Designing a minibinder against a Metabacillus acyl-CoA thioesterase

This site on the Metabacillus acyl-CoA thioesterase asks a binder to satisfy the backbone hydrogen bonds of an exposed strand edge while accommodating the mixture of greasy and charged side chains around it. Every structure and binding outcome here is computed rather than measured.

Target sequence: MLHESFVRTRYFESDVYGHINNVSFFIYLEQARVDFFADNNLHKNQEEWSFVVASAHCDYINQAYVNQNLVIRTYIDHIGRKSIKLKHQIMDQASEELIAEGEVVLVHFNFKTQLSEPLDEELVKKLSTYLA

Starting binder, 67 residues: SRYKVKAEIIDALSEGYRSPMIKFSIYDKDTGRMMDQIFPLIILKQLPDDDLELIRPDIDFVLKLLQ

Co-folded model of the target and the binder:
């Protein structure tokens, strides 16, 4: 199953050459994660635990431009004991041209203990619907 | 060498908090393509060894390119 999030690029996100700057792509990926967790009700007791970023990666394949409509498709590549790996495809919404690819490793982290914790059974069940 | 690698420490706002991060910008001279790899510095120092194994391939990849 693929999750979809939509972004319209803005002038502030462009460089001097009219291309969307690379840091903006990480912001789009962050928004896609927020949308993914919200749509799946994965926000559970955030005062004790959250998913924290341990690694992020982006491959830049084609340029994006101001006022472009992008779709970000998210699936799960791996569900570990304490972690998940998300993969993202950033596409032009109209043409389906691949713009960039992202990967993020998220760790299930307890802020009170300062330790990672195993994913519980309910979380794994929900996340597994997006496993590819 | 095939890859041009630039490393920088950035003060990035990420997911509602400030965290110092290290960003590796990698240019592939053969294809002309760019990629970025980012690690949070503070969280890496606090992760136990078994959690570090989750990202070790990403770390090893960057370290190999810096040689």
């Amino acid at each position: 199953m693929l999750h979809e999030s939509f972004v319209r690029t803005r002038y502030f996100e462009s460089d001097v050459y009219g291309h969307i700057n690379n840091v903006s792509f990480f912001i789009y990926l962050e928004q896609a994660r927020v949308d993914f967790f919200a749509d799946n009700n994965l926000h559970k007791n955030q005062e004790e635990w959250s998913f924290v970023v341990a690694s992020a990666h982006c491959d830049y394949i084609n340029q994006a431009y101001v006022n472009q409509n992008l779709v970000i498709r998210t699936y799960i590549d791996h569900i570990g004991r304490k972690s998940i790996k998300l993969k993202h495809q950033i596409m032009d919404q109209a043409s389906e041209e691949l713009i960039a690819e992202g990967e993020v490793v998220l760790v299930h982290f307890n802020f009170k203990t300062q330790l990672s914790e195993p994913l519980d059974e309910e979380l794994v069940k929900k996340l597994s619907t997006y496993l590819a | 060498s095939r890859y041009k690698v630039k490393a920088e420490i950035i003060d990035a706002l990420s997911e509602g908090y400030r965290s110092p991060m290290i960003k590796f910008s990698i240019y592939d001279k053969d294809t002309g393509r760019m990629m970025d790899q980012i690690f949070p510095l503070i969280i890496l120092k606090q992760l136990p060894d078994d959690d570090l194994e989750l990202i070790r391939p990403d770390i090893d990849f960057v370290l190999k390119l810096l040689q």

The binder's third strand pairs with target Ala56, Cys58 and Tyr60, and its helices rest against the neighboring sheet.

We begin with Leu44→Ala/Asp51→Ser. In the binder's first helix, Leu44 grazes target Ala54; in the second, Asp51 touches target Lys82 and hydrogen-bonds to Ser116. This candidate is predicted to bind far worse than the start. No reliable pose emerges to explain why, and the start stays.

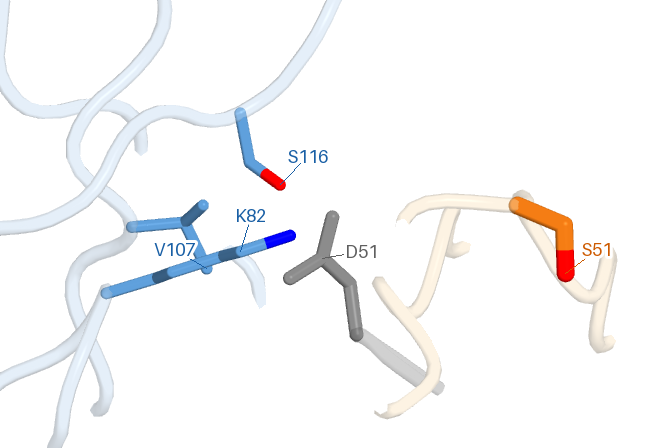
Asp51→Ser overlaid on the earlier pose, old side chain gray and new orange, with target Lys82, Val107 and Ser116 in blue. These views use one predicted model apiece and draw its polar contacts as dashes; the text goes by what most predictions agree on, which may be fewer bonds.

Next is Glu15→Met/Asp58→Arg. Binder loop residue Glu15 salt-bridges target Arg33 and lies against Glu30, while Asp58, in the second helix, hydrogen-bonds to target Ser55. With these applied, predicted binding is enhanced, and this becomes the running best. Met15 covers target Arg33, Val34 and Phe37; Arg58 hydrogen-bonds to target His57 and pairs with Glu103. Each removes an acid from near a target glutamate, so either could be responsible.

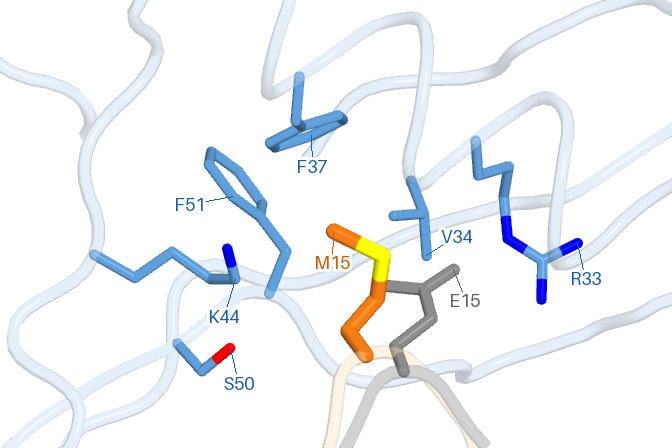
Glu15→Met near target Arg33, Val34 and Phe37, with the old binder overlaid on the new pose.

Gln37→Val/Arg58→Asn replaces that arginine and a third-strand glutamine that hydrogen-bonds to target Ser55, His57 and the Ala56 backbone. With both in place, the modelled binder falls far below the running best. Val37 touches target His57 but cannot make those bonds, and Asn58 offers target Glu103 only a neutral hydrogen bond. Both losses plausibly count.

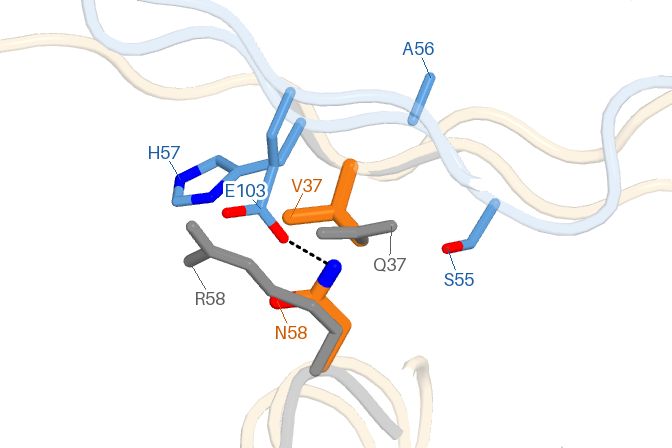
Gln37→Val/Arg58→Asn with target Ser55, Ala56, His57 and Glu103.

Gln37→Arg/Arg58→Ser alters the same two partners of target His57. Predicted affinity is diminished. Arg37 finds a salt bridge to target Asp59 and Ser58 hydrogen-bonds to His57, apparently too little to repay the glutamine's bonds and the bridge to target Glu103.

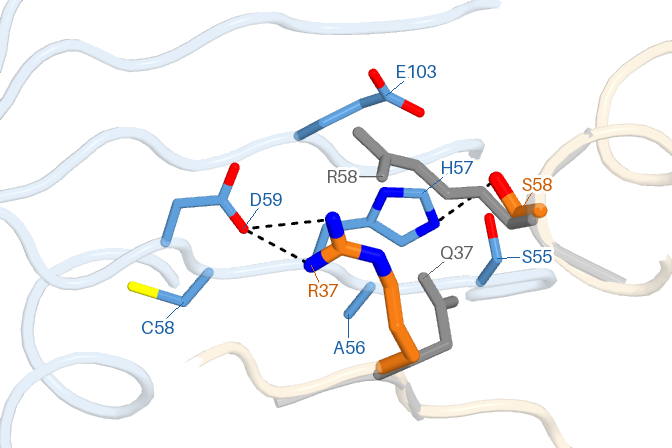
Gln37→Arg/Arg58→Ser with target His57, Asp59 and Glu103.

Asp36→Leu/Gln37→Leu/Asp50→Ser takes the glutamine along with two acids. Third-strand Asp36 touches target Phe26 and hydrogen-bonds to Tyr60, and second-helix Asp50 pairs with target Arg81. The expectation is that this greatly weakens binding. Both leucines make contact and the backbone bond to target Cys58 survives, but the polar side-chain links disappear. Greasy contact seems a poor substitute.

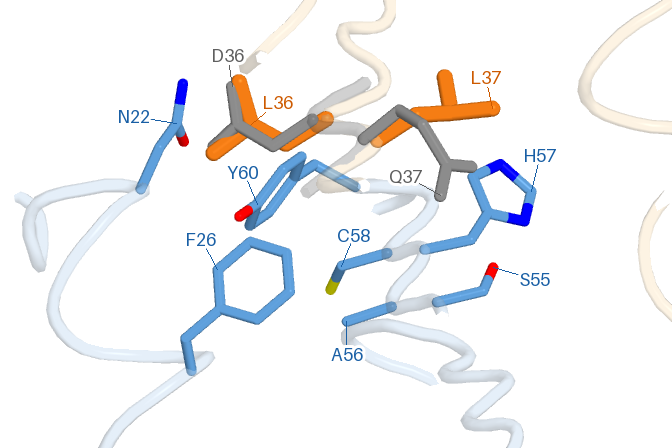
Asp36→Leu/Gln37→Leu with target Phe26, His57 and Tyr60.

Ile38→Val/Arg58→Tyr trims a strand residue lying on target Phe26 and replaces the arginine at target His57 and Glu103. The prediction is about the same binding, so neither is kept. Val38 retains the isoleucine's contacts. Tyr58 lies across target Ser55 and Val105 and hydrogen-bonds to Lys85 and Glu103, which may compensate for the salt bridge.

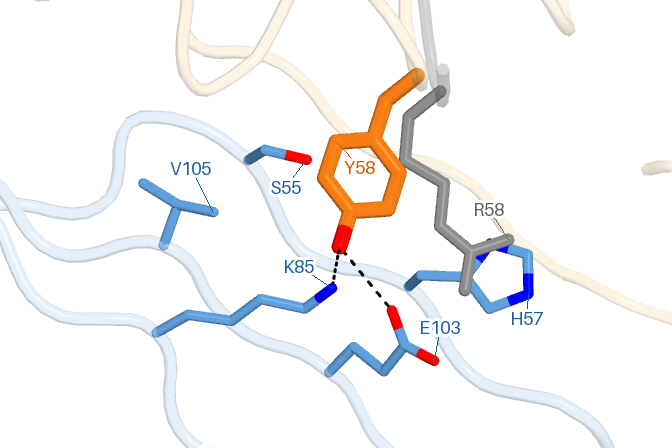
Arg58→Tyr with target Ser55, Lys85, Glu103 and Val105.

Tyr17→Leu/Ile43→Met/Pro48→Trp spans three regions. Second-strand Tyr17 touches target Val52 and Phe111, first-helix Ile43 meets target Val52 and Phe109, and loop residue Pro48 meets target Lys82. With these applied, computed binding is maintained, and the running best stands. Leu17 keeps target Val52, Met43 has no steady partner, and Trp48 reaches target Ala54. Gains and losses may cancel.

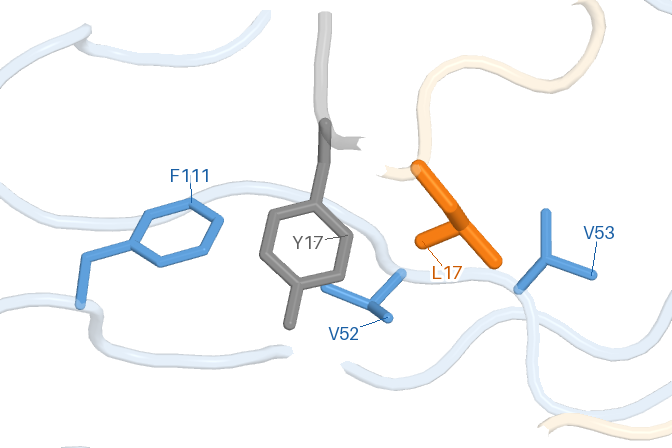
Tyr17→Leu with target Val52, Val53 and Phe111.

Asp50→Ser/Arg58→Lys changes the binder's salt-bridge partners for target Arg81 and Glu103. This candidate is modelled to underperform the running best. Both bridges vanish, although Lys58 still touches target His57. A positive charge alone evidently does not reproduce arginine's contacts, perhaps because lysine lacks its reach and broad hydrogen-bonding head.

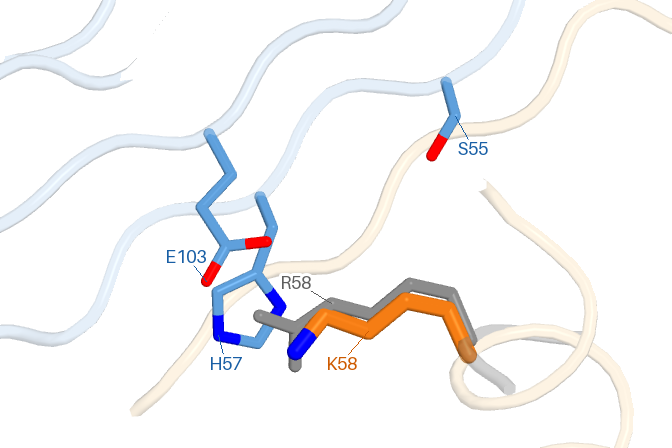
Arg58→Lys with target Ser55, His57 and Glu103.

Ser14→Asn/Arg58→Met changes the arginine again, with a first-strand serine that touches target Val53. Computed affinity drops. Asn14 adds contact with target Val52 and a bond to the Val53 backbone, while Met58 merely rests on target His57. Losing the arginine's polar contacts probably outweighs those additions.

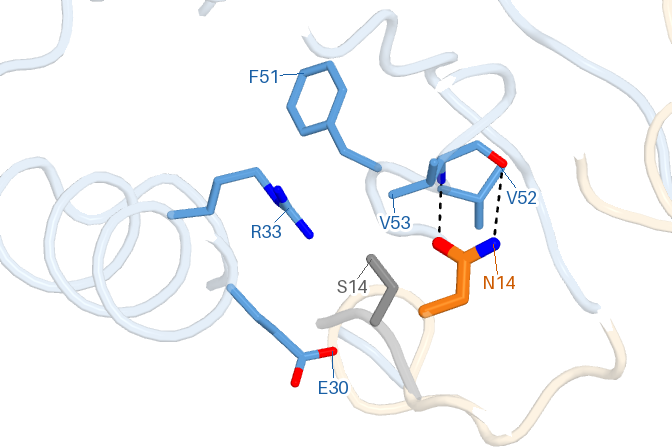
Ser14→Asn with target Val52 and Val53.

In Arg33→Leu/Arg58→Glu, the binder's own Arg33 starts against target Ile61, and its Arg58 against target His57 and Glu103. The pair is expected to weaken binding. Leu33 hardly reaches the target. Glu58 bridges to target Lys85 but sits close to Glu103, where repulsion is a likely cost.

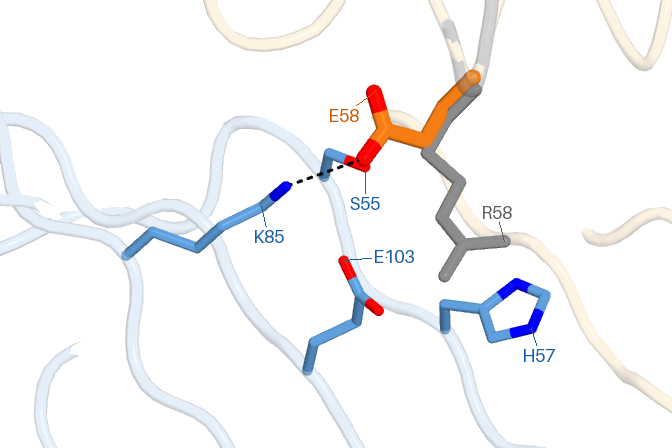
Arg58→Glu with target His57, Lys85 and Glu103.

Tyr17→Leu/Ile38→Gly shrinks the tyrosine on target Val52 and Phe111 and the isoleucine on target Phe26. Predicted binding is about the same, and neither is carried forward. Leu17 keeps target Phe111, and Gly38 keeps the backbone bond to target Ala56. The isoleucine side chain looks dispensable, possibly because binder Lys23 now contacts Phe26.

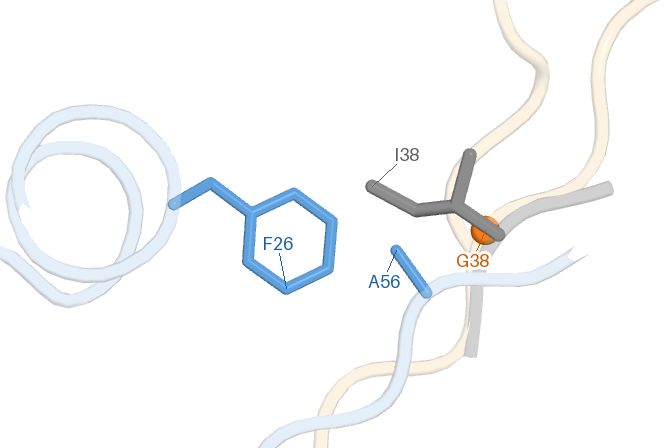
Ile38→Gly with target Phe26 and Ala56.

Asp36→Val/Gln37→Tyr replaces the side chains that hydrogen-bond to target Tyr60 and to Ser55, Ala56 and His57. With these applied, modelled binding is sharply reduced. Val36 still pairs with the target Cys58 backbone and Tyr37 touches target His57, but the side-chain bonds are gone. Strand pairing alone seems insufficient.

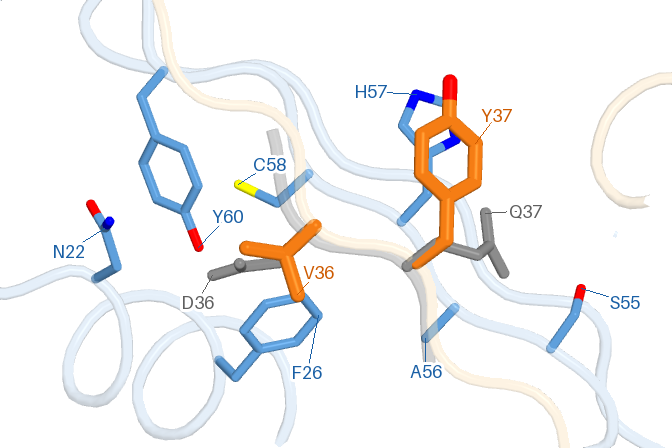
Asp36→Val/Gln37→Tyr with target Ser55, His57, Cys58 and Tyr60.

Tyr17→Leu/Pro40→Met combines the same tyrosine change with one at the end of the third strand, where Pro40 sits on target Val53 and Ala54. The binder is predicted to fall far short of the running best, with no trustworthy pose. Since Leu17 is tolerated in two other candidates, suspicion falls on Met40, perhaps too long for this spot.

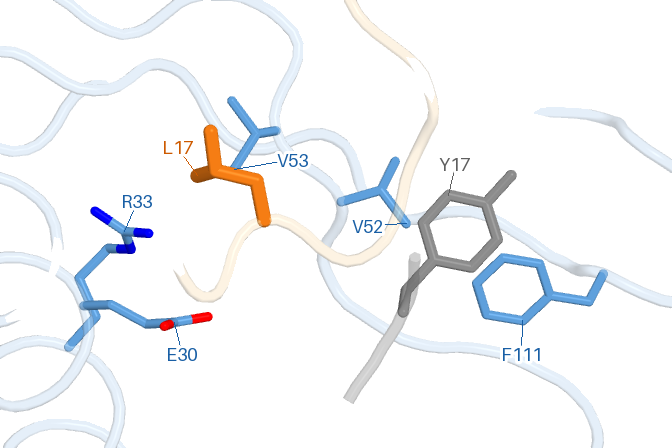
Tyr17→Leu overlaid on the earlier pose, with target Val52 and Phe111.

Ser14→Asp/Met34→Ser changes the serine on target Val53 and a strand residue paired with the target Tyr60 backbone. Predicted affinity improves, and both are carried forward. Ser34 keeps the pairing. Asp14 gains a salt bridge to target Arg33 despite the nearby Glu30, a plausible source of the gain, though neither change is tested alone.

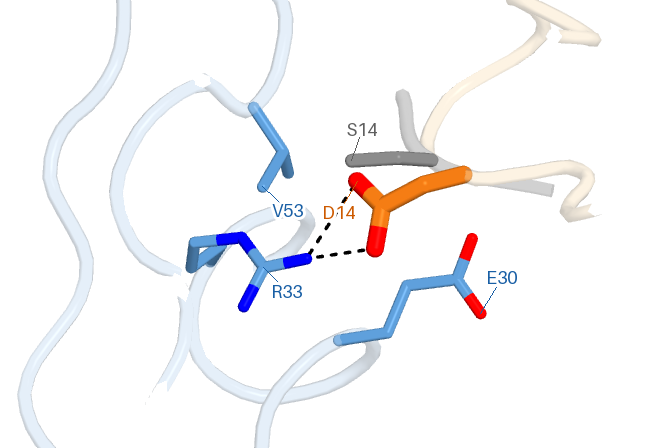
Ser14→Asp with target Glu30, Arg33 and Val53.

Asp36→Thr/Leu54→Met/Ile55→Val alters the acid bonded to target Tyr60 and two second-helix residues on target Val105. The set is expected to strengthen binding and becomes the running best. Thr36 preserves the Tyr60 hydrogen bond, unlike leucine or valine. Met54 touches target His78 and Lys85, and Val55 keeps the isoleucine's contacts. Threonine suits a strand and puts no charge beside target Phe26, which may help, but the credit cannot be divided.

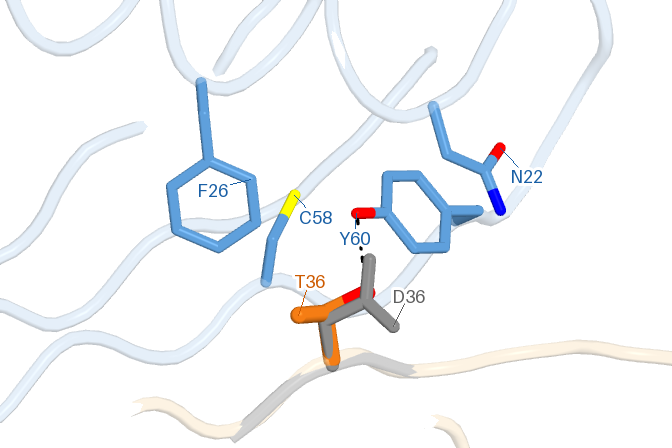
Asp36→Thr with target Phe26, Cys58 and Tyr60.

Gln37→Trp/Leu44→Ile replaces the glutamine bonded to target Ser55, Ala56 and His57 and the leucine skimming target Ala54. This candidate is computed to bind far worse and has no dependable pose. That fits the other Gln37 replacements, although Leu44 also changes in an earlier candidate without a clear pose.

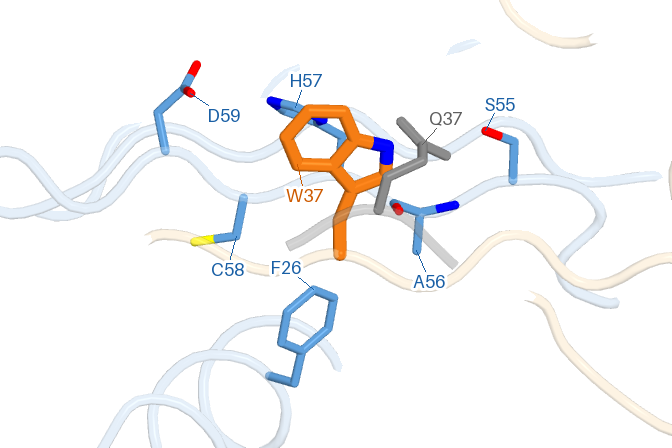
Gln37→Trp overlaid on the earlier pose, with target Ser55, Ala56 and His57.

In Met35→Ile/Pro40→Ala/Leu47→His, the strand methionine starts on target His57 and Asp59, the proline on target Val53 and Ala54, and the loop leucine on target Ala54 and Val107. With these applied, predicted binding is greatly reduced. Polar histidine may suit that greasy patch poorly, but without a credible pose the cause stays open.

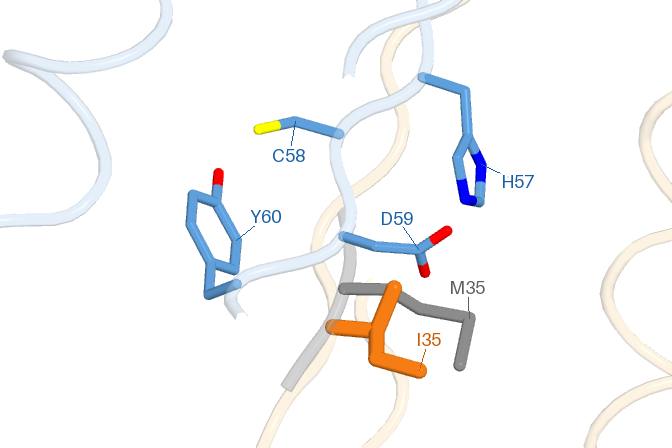
Met35→Ile overlaid on the earlier pose, with target His57 and Asp59.

Pro40→Asn/Leu41→Pro changes that proline on target Val53 and Ala54 and its first-helix neighbor, which has no steady target contact. With both in place, the binder is predicted to outbind the running best, and both are kept. Asn40 makes a new backbone hydrogen bond with target Ala54, extending the strand pairing, while Pro41 stays off the target. Proline lacks a backbone NH, but alanine and methionine have one too, so that cannot be the whole explanation. Asparagine followed by proline may also favor the start of the helix.

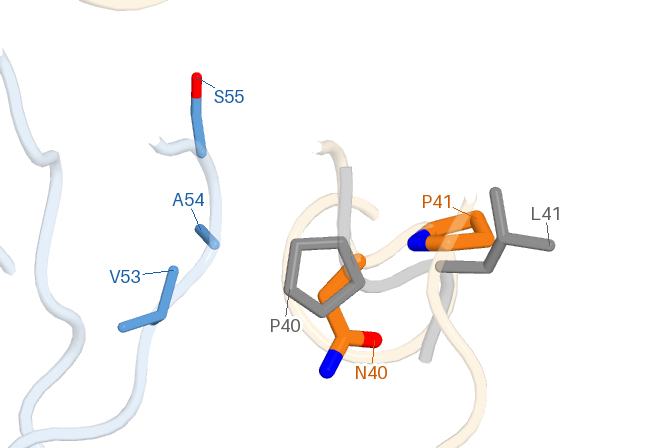
Pro40→Asn/Leu41→Pro with target Val53, Ala54 and Ser55.

That candidate is the overall best, with a confidently modelled interface and far better predicted binding than the start. It carries Ser14→Asp/Glu15→Met/Met34→Ser/Asp36→Thr/Pro40→Asn/Leu41→Pro/Leu54→Met/Ile55→Val/Asp58→Arg.

Final sequence: SRYKVKAEIIDALDMGYRSPMIKFSIYDKDTGRSMTQIFNPIILKQLPDDDLEMVRPRIDFVLKLLQ

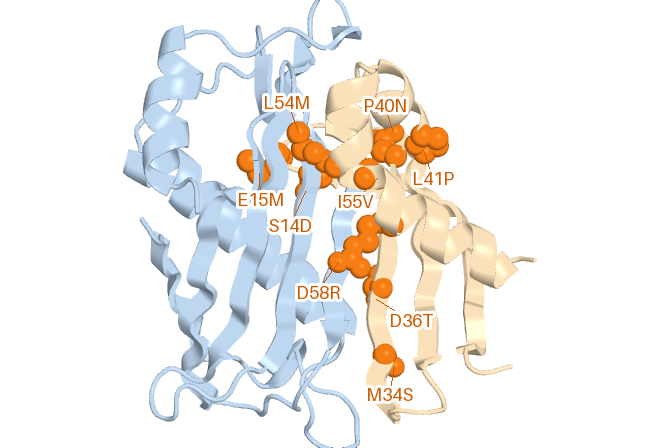
The final complex, target pale blue and binder pale orange, with side chains that differ from the start as orange spheres.

The predictions favor a binder strand whose positions 34, 36, 38 and 40 pair with the backbone of target Tyr60, Cys58, Ala56 and Ala54. Along it they prefer a small hydrogen-bonding residue such as threonine at 36, glutamine at 37, and asparagine and proline at 40 and 41, while 38 tolerates smaller residues. Binder position 58 does best with a long side chain that engages target Glu103 and lies on the sheet, as arginine and tyrosine do. On the flanks, the favored design offers an acid at 14 to target Arg33, methionine at 15 to target Val34 and Phe37, and nonpolar residues at 54 and 55 to target Val105.

The predictions argue against replacing binder Gln37, making 36 purely greasy, or putting an acid at 58, and they suggest caution at binder Leu44, Leu47 and Asp51. Because every candidate combines changes, each of these preferences remains an inference.